The target is a SnoaL-like domain-containing protein from the Peronosporaceae, and the sequence used here may represent a single domain of it. The binding site is a largely hydrophobic surface formed by helices and neighboring β-strands, and the binder is a helical miniprotein of 64 residues. All structures and effects are computational: each outcome is decided by a prediction, not an assay.

Target sequence: MSEPNPSNLRDQEWFLRSAMSPDIVIGEQSGVDALIEQWRRYSTYFGNLNFQLKGMEEQPFGALVATASFSFTITETSLRHVFPHLLATSGAEHTGFGTEHTMLWTRLLGRRLDCRCSLRFQWDDSAGRVTQLDWKMDLLTTLLRVLGNLEDVNHLLEKALITPTNLIKDLPTKAE

Starting binder: MRRRFRRLLRRLRSRRFVPSDRRDRIILALFLLVFLFGDGVDVDDFVEKYEEDFEAFIRKYFDV

Co-folded model of the target and the binder:
């Protein structure tokens, strides 16, 4: 078989579209394109992703839950695209020269996070396709362990560009 | 294992792949995890755990 283009990407997209409902629900979003975009965001905005499967459990009505350890490194891209409010606060600190304390973003940059996560697959029995994929990531517990107090975790998460269903939001464009 | 998964994904391009039973769904989930997480995924213990289901899946949907 000849490979005149990036065939691995086409095979992956074909596989997803074969296995999943075209209107698959992923948190607040839907569609296979939304799933592909979310994975692209995670793999682009965080460093050295690792997903270690820990368990696979069948649930009622044909659902299946994969539990895993999901780890990644906070990079400059993570700060810019997921936690930009920490960088805006950094700009405001130019006016407060008494900052001998570590700013929140400097404590996070380069840090390895290891989160408990799960993926729940729900199937339509009639079509045999995945109709919903629930992605849960226990970011709160991990951040408490890393930052050591709830106040810092709240400051990090309150304006983070990540939804309660762990989807990465678009960057706001109004601040241009 | 990743090399084996990559080779199998290329063969799956037949477009006849519509997994319909429960055993196929477990194997499908393993494929989805490998696809989504690429080089950063470790599912080898689970491929071994479901070895017979994996082999049945391959015989059912792949040219081997």
């Amino acid at each position: 078989m000849s490979e005149p283009n990036p065939s691995n990407l086409r095979d992956q997209e074909w596989f997803l579209r074969s296995a999943m409902s075209p209107d698959i629900v992923i948190g607040e979003q839907s569609g296979v394109d939304a799933l592909i975009e979310q994975w692209r965001r995670y793999s682009t905005y965080f460093g050295n992703l690792n997903f270690q499967l820990k368990g696979m459990e069948e649930q009622p009505f044909g659902a299946l839950v994969a539990t895993a350890s999901f780890s990644f490194t906070i990079t400059e891209t993570s700060l810019r695209h997921v936690f930009p409010h920490l960088l805006a606060t950094s700009g405001a600190e130019h006016t407060g020269f008494g900052t001998e304390h570590t700013m929140l973003w400097t404590r996070l940059l380069g840090r390895r996070l290891d989160c408990r996560c799960s993926l729940r697959f729900q199937w339509d029995d009639s079509a045999g396709r995945v109709t919903q994929l629930d992605w849960k990531m226990d970011l709160l517990t991990t951040l408490l362990r890393v930052l050591g107090n709830l106040e810092d975790v709240n400051h990090l998460l309150e304006k983070a560009l990540i939804t309660p269903t762990n989807l990465i939001k678009d960057l706001p464009t109004k601040a241009e | 294992m990743r090399r084996r998964f990559r080779r199998l994904l290329r063969r799956l391009r037949s477009r006849r792949f519509v997994p319909s039973d429960r055993r196929d769904r477990i194997i499908l989930a393993l494929f989805l995890l490998v696809f989504l997480f690429g080089d950063g995924v470790d599912v080898d213990d689970f491929v071994e755990k479901y070895e017979e289901d994996f082999e049945a899946f391959i015989r059912k949907y792949f040219d081997v």

Initially, the binder's first helix lies against target Phe15, and its second covers target Phe15, Trp39, Phe51 and Phe121. The following loop forms backbone hydrogen bonds with the target strand bearing Phe51 and Leu53, which the third helix also contacts. Each design modifies the template, meaning the best binder so far. Substituted residues always belong to the binder, and their contact partners to the target.

## Design 1

The combination of Arg13→Phe, Phe17→Lys, Arg22→Leu and Leu28→Phe is predicted to reduce affinity relative to the template. The new Phe13 packs against target Phe15, Ser18 and Ala19, Phe28 additionally reaches Ala19, and Lys17 finds no stable partner. However, replacing the arginines removes salt bridges to target Asp11 and Glu58, which may outweigh the added packing.

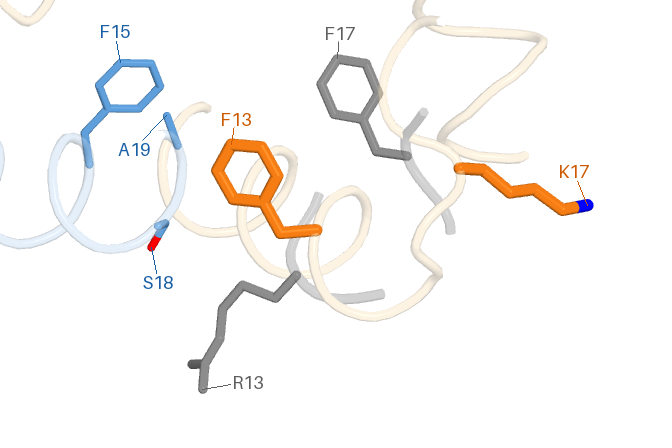
Arg13→Phe and Phe17→Lys near target Phe15, Ser18 and Ala19, with the old binder overlaid on the new pose (old side chains gray, new ones orange, target residues blue). Only one of the repeated predictions is pictured each time, with dashes for its possible hydrogen bonds; a bond that most other predictions lack is treated as absent in the text.

## Design 2

After Phe17→Leu and Leu28→Pro, predicted affinity is lower. Loop position 17 has little contact to lose, but Leu28 packs against target Phe15 and Trp123, which proline only grazes. Proline also lacks the amide hydrogen needed within a helix and may distort the second helix.

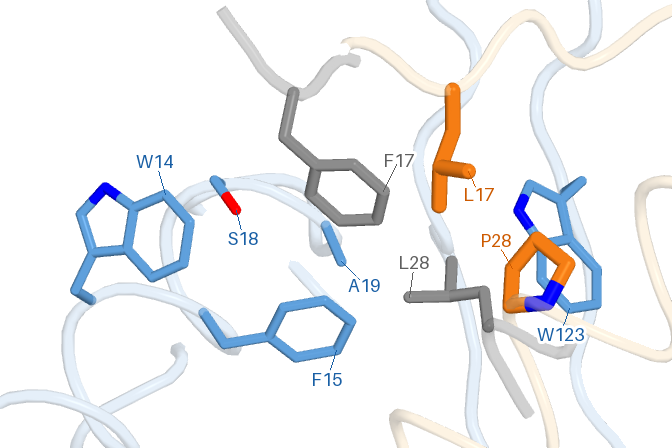
Leu28→Pro and Phe17→Leu beside target Trp14, Phe15 and Trp123.

## Design 3

With Leu12→Ala, Leu32→Val, Leu33→Glu and Phe46→Tyr, the binder is expected to bind much less readily. No reliable pose is obtained, so the new contacts are unknown. All the replaced residues make hydrophobic contacts in the template. Placing a charge where Leu33 meets target Phe51 and Leu53 is a plausible liability, although its effect is not isolated.

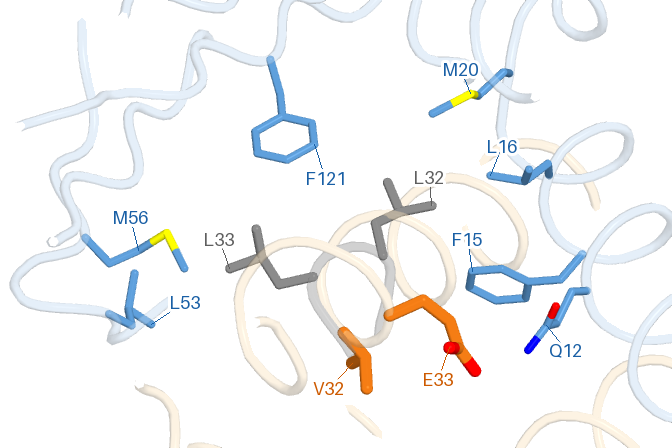
Leu33→Glu and Leu32→Val overlaid on the template's pose, near target Phe15, Met20, Leu53 and Phe121.

## Design 4

Asp42→Glu together with Phe46→Glu is predicted to reduce affinity sharply, again leaving the pose uncertain. In the template, Asp42 pairs through its backbone with target Phe51 and Leu53, while Phe46 covers the strand from Leu53 to Met56. Exchanging that ring for a carboxylate probably removes useful packing, and the longer side chain at 42 may also disturb the loop.

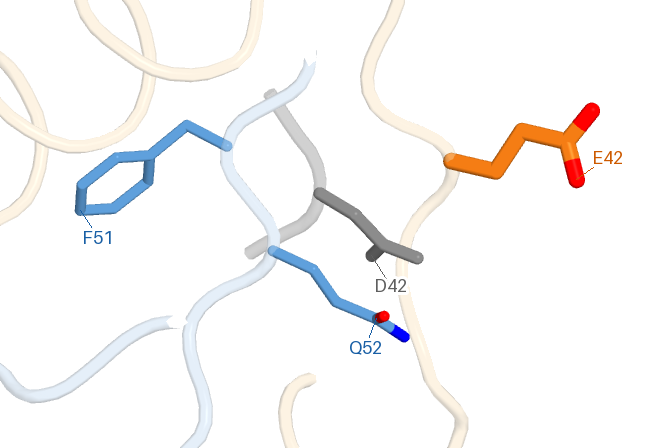
Asp42→Glu overlaid on the template's pose, beside target Phe51 and Gln52.

## Design 5

After Leu33→Ile, computed affinity is about the same. The side chain keeps its contact with target Phe51 and trades Leu53 for Phe121, suggesting that either aliphatic shape fits this hydrophobic patch. The template retains leucine.

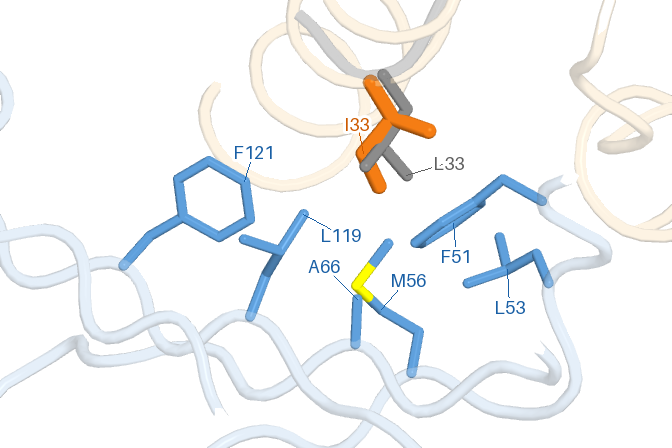
Leu33→Ile among target Phe51, Leu53 and Phe121.

## Design 6

Carrying Leu32→Thr, the binder is predicted to bind more readily, and it becomes the template. Leu32 contacts target Phe15, Met20 and Phe121, whereas Thr32 meets Gln12 and Leu16 in a shifted pose. The binder gains contacts with target Arg10 and Trp14 but loses its salt bridge to Asp125. A small, partly polar side chain may let the helix settle differently, so the benefit need not be local.

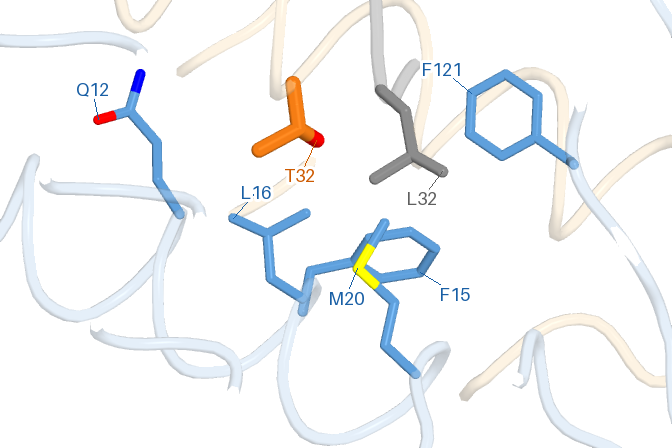
Leu32→Thr with target Gln12, Phe15, Leu16, Met20 and Phe121.

## Design 7

The set Ile27→Thr, Leu33→Phe, Phe37→Met and Asp42→Glu is predicted to weaken binding greatly. Thr27 retains little contact with target Met56, Phe33 loses Leu16 and Phe121, and Met37 keeps Trp39 but loses Leu49 and Phe70. Glu42 no longer makes the hydrogen bonds to target Leu49 and Asn50 seen in the shifted pose. The loss may reflect poorer packing and loop pairing together.

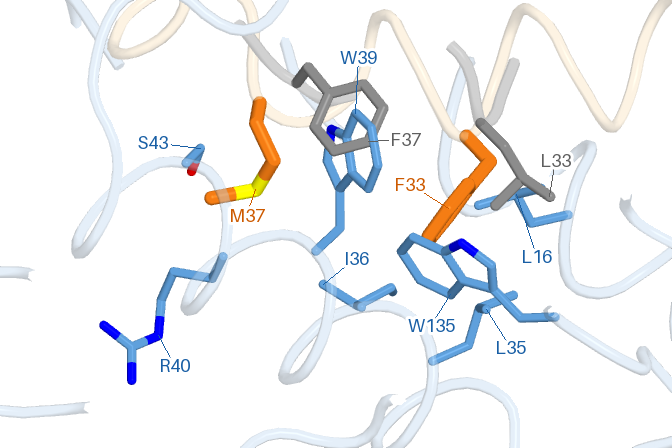
Leu33→Phe and Phe37→Met near target Leu16, Leu35 and Trp39.

## Design 8

After Phe35→Asp, Leu36→Ile, Phe37→Leu and Phe57→Ile, predicted affinity is higher, and all are carried forward. Leu37 keeps target Trp39 and Leu49 and exchanges Phe70 for Phe51, while the binder's Ile36 stays against Gln12 and Trp39. Positions 35 and 57 have little or no contact before or after. Binder Arg13 and Arg16 also gain packing, so a general adjustment of fit may contribute, and no single substitution can be credited.

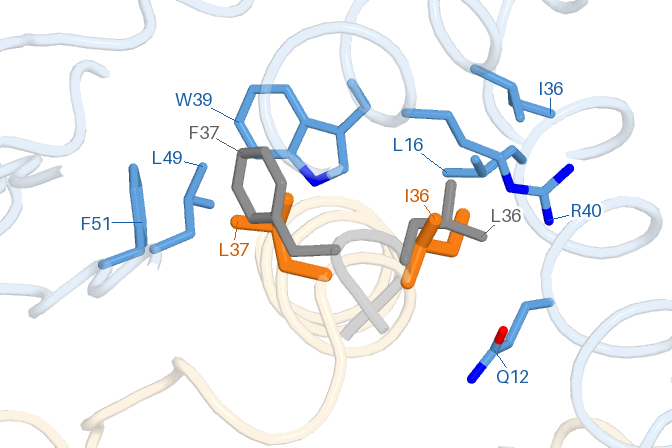
Phe37→Leu and Leu36→Ile near target Gln12, Trp39, Leu49 and Phe51.

## Design 9

With Arg25→Val, the binder is expected to bind much as before. Valine preserves packing against target Ala19 and Trp123 but cannot form arginine's hydrogen bond to the Gly128 backbone. That bond therefore appears dispensable, although contacts along the first helix also rearrange. Arg25 stays in the template.

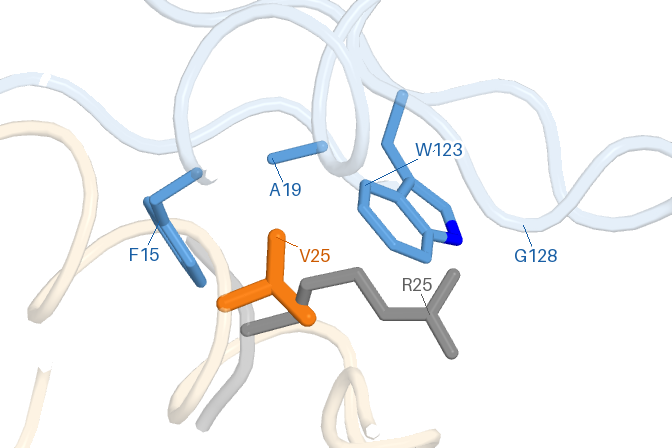
Arg25→Val beside target Ala19, Trp123 and Gly128.

## Design 10

Ser14→Ala, Val18→Met and Asp45→Glu are together predicted to enhance affinity, and this design becomes the template. Val18 reaches only target Trp14, whereas the longer, flexible methionine extends across Trp14, Phe15, Ser18 and Ala19. Ala14 remains marginal near target Asp11, as does Glu45 near Gln52 and Lys54. The broader packing of Met18 is the likeliest explanation, though it is not tested alone.

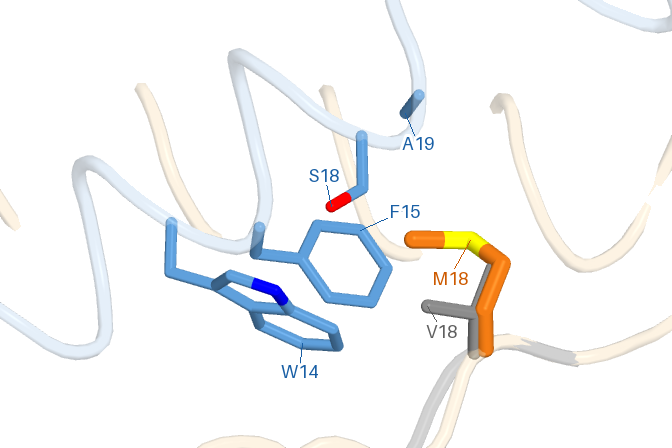
Val18→Met against target Trp14, Phe15, Ser18 and Ala19.

## Design 11

After Arg23→Gln, computed affinity is lower. Arg23, in the second helix, forms a salt bridge with target Glu58, whereas neutral glutamine only brushes Glu58 and Leu64. Packing also diminishes at binder positions 30 to 32, suggesting that the charge pair helps seat the helix.

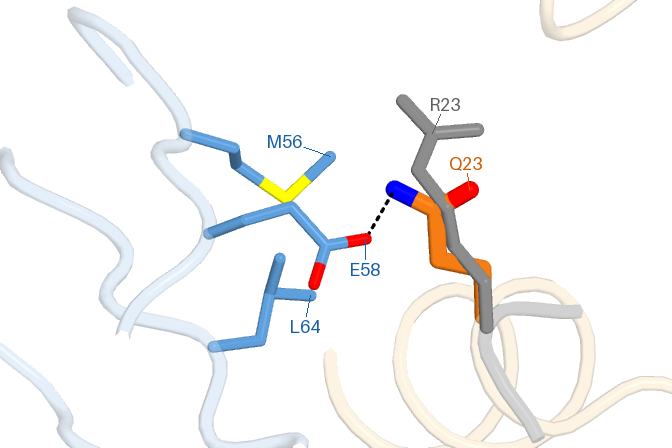
Arg23→Gln near target Met56, Glu58 and Leu64.

## Design 12

Bearing Leu28→Phe and Val34→Leu, the binder is predicted to bind more readily, and both substitutions enter the template. Phe28 contacts target Phe15, as leucine does, and Leu34 keeps Phe51 while losing Leu53. Larger hydrophobic side chains may fill the space better, but the contacts alone do not explain the gain. Leu28→Phe also occurs in the weaker design 1, so its value may depend on context.

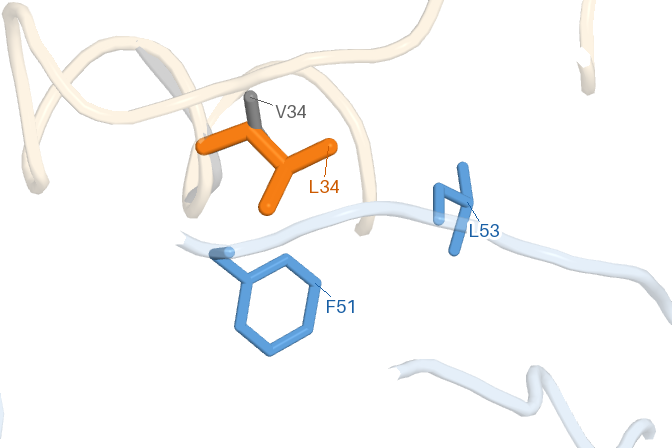
Val34→Leu beside target Phe51 and Leu53.

## Design 13

The combination of Phe17→Ile, Ser20→Glu and Lys49→Glu is predicted to reduce affinity. Position 17 remains marginal near target Trp14 and Phe15, position 20 has no stable partner, and position 49 only skirts Lys54. Binder Tyr50 loses its packing on target Gly55, but the contacts otherwise offer little explanation.

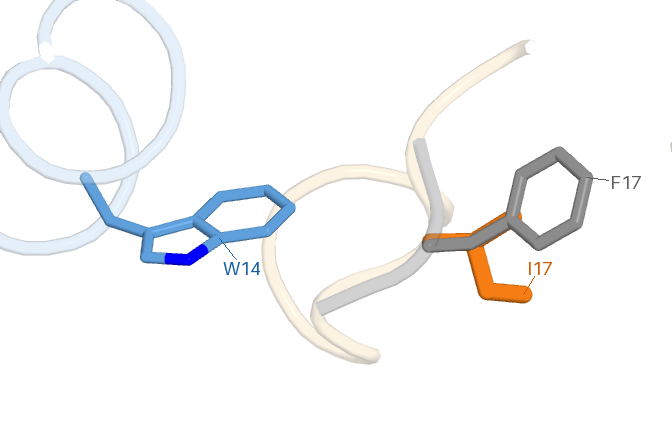
Phe17→Ile near target Trp14.

## Design 14

After Phe17→Leu, Met18→Arg, Thr32→Asn and Ile36→Leu, predicted affinity is far lower. Arg18 loses methionine's contacts with target Phe15 and Ala19 and lies near the like charge of Arg129. Asn32 and Leu36 keep the same partners, and Leu17 stays peripheral. Lost packing and repulsion at position 18 are plausible causes, though the other substitutions may contribute.

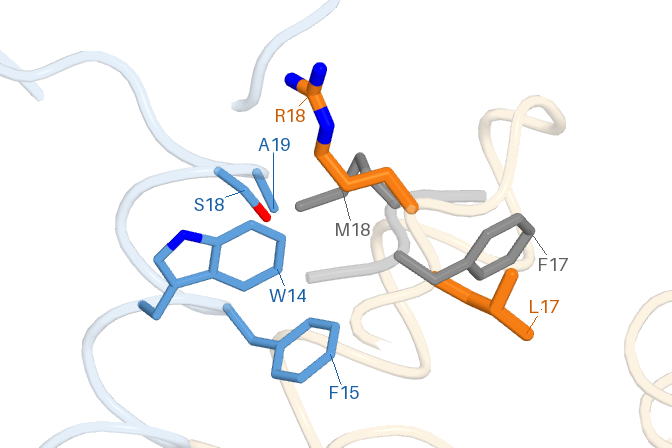
Met18→Arg and Phe17→Leu beside target Trp14, Phe15, Ser18 and Ala19.

## Design 15

With Val43→Ile, the binder is expected to bind about as readily as the template. Both β-branched residues pack against target Leu53 from the loop, and the extra carbon brings no new partner. Valine is retained.

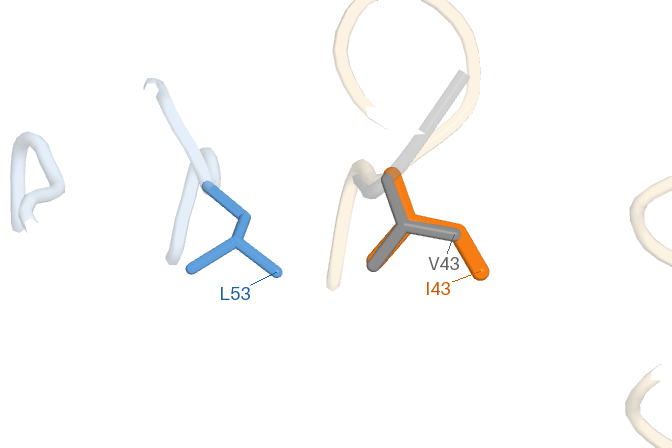
Val43→Ile against target Leu53.

## Design 16

The set Ile26→Thr, Thr32→Tyr, Glu45→Asp and Phe46→Tyr is predicted to reduce affinity substantially. Thr26 forms a hydrogen bond with target Trp123 but brings a hydroxyl near hydrophobic Leu64 and Phe121, and the bulky Tyr32 loses Leu16. Asp45 lacks the salt bridge that Glu45 makes with target Lys54 in the current template. Tyr46 contacts Gln52 instead of the stretch from Leu53 to Met56. Several of these changes probably loosen the fit together.

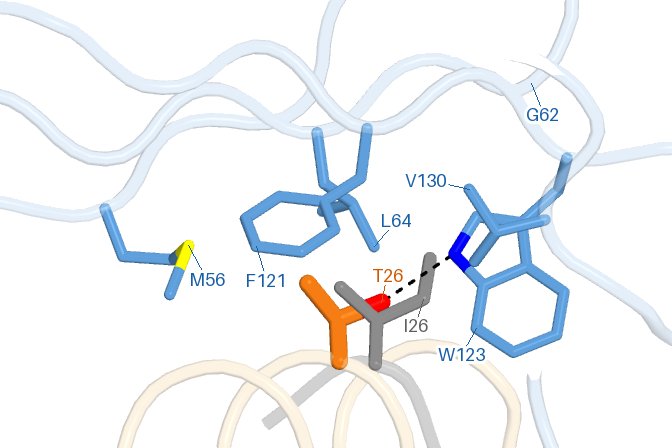
Ile26→Thr among target Met56, Leu64, Phe121 and Trp123.

## Final design and target preferences

The best binder is design 12, which accumulates the substitutions of designs 6, 8, 10 and 12. Its interface is modelled with confidence, and its predicted binding is far stronger than that of the starting binder.

Final binder: MRRRFRRLLRRLRARRFMPSDRRDRIIFALFTLLDILGDGVDVDEFVEKYEEDFEAIIRKYFDV

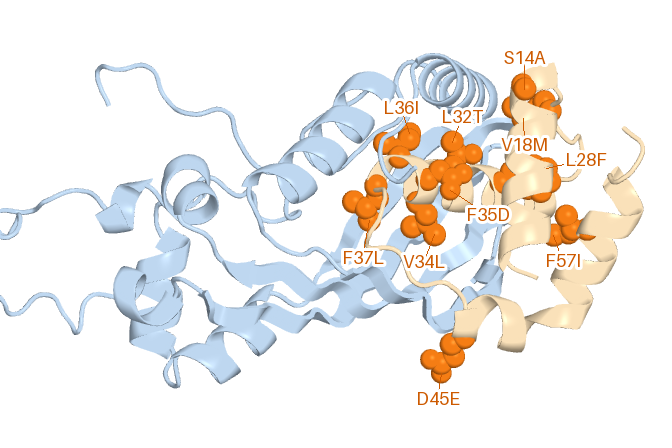
The final complex, with the target in pale blue, the binder in pale orange and side chains that differ from the start as orange spheres.

The predictions favor a hydrophobic second helix, with binder Ile26, Leu30, Leu33, Leu34 and Leu37 covering the surface formed by target Trp39, Phe51, Leu53, Leu64 and Phe121. Position 32 does best with a small threonine beside target Gln12 and Leu16. Around target Trp14 and Phe15, the favored binder carries hydrophobic Met18 and Phe28. Along the target strand from Phe51 to Met56, it pairs through the backbones of Gly40 and Asp42 and packs with Val43 and Phe46.

At the edges, the predictions favor complementary charges, most clearly binder Arg23 opposite target Glu58. Binder Arg16 and Glu45 likewise pair with target Asp11 and Lys54. Valine at binder position 25 and isoleucine at 33 or 43 are tolerated in the templates tested.

The changes to avoid are inferred mostly from combined substitutions. They include proline within the second helix, charged residues at the packing positions 18, 33 and 46, tyrosine at 32 or 46, glutamate at 42, and removal of the arginines that pair with the target's acidic residues.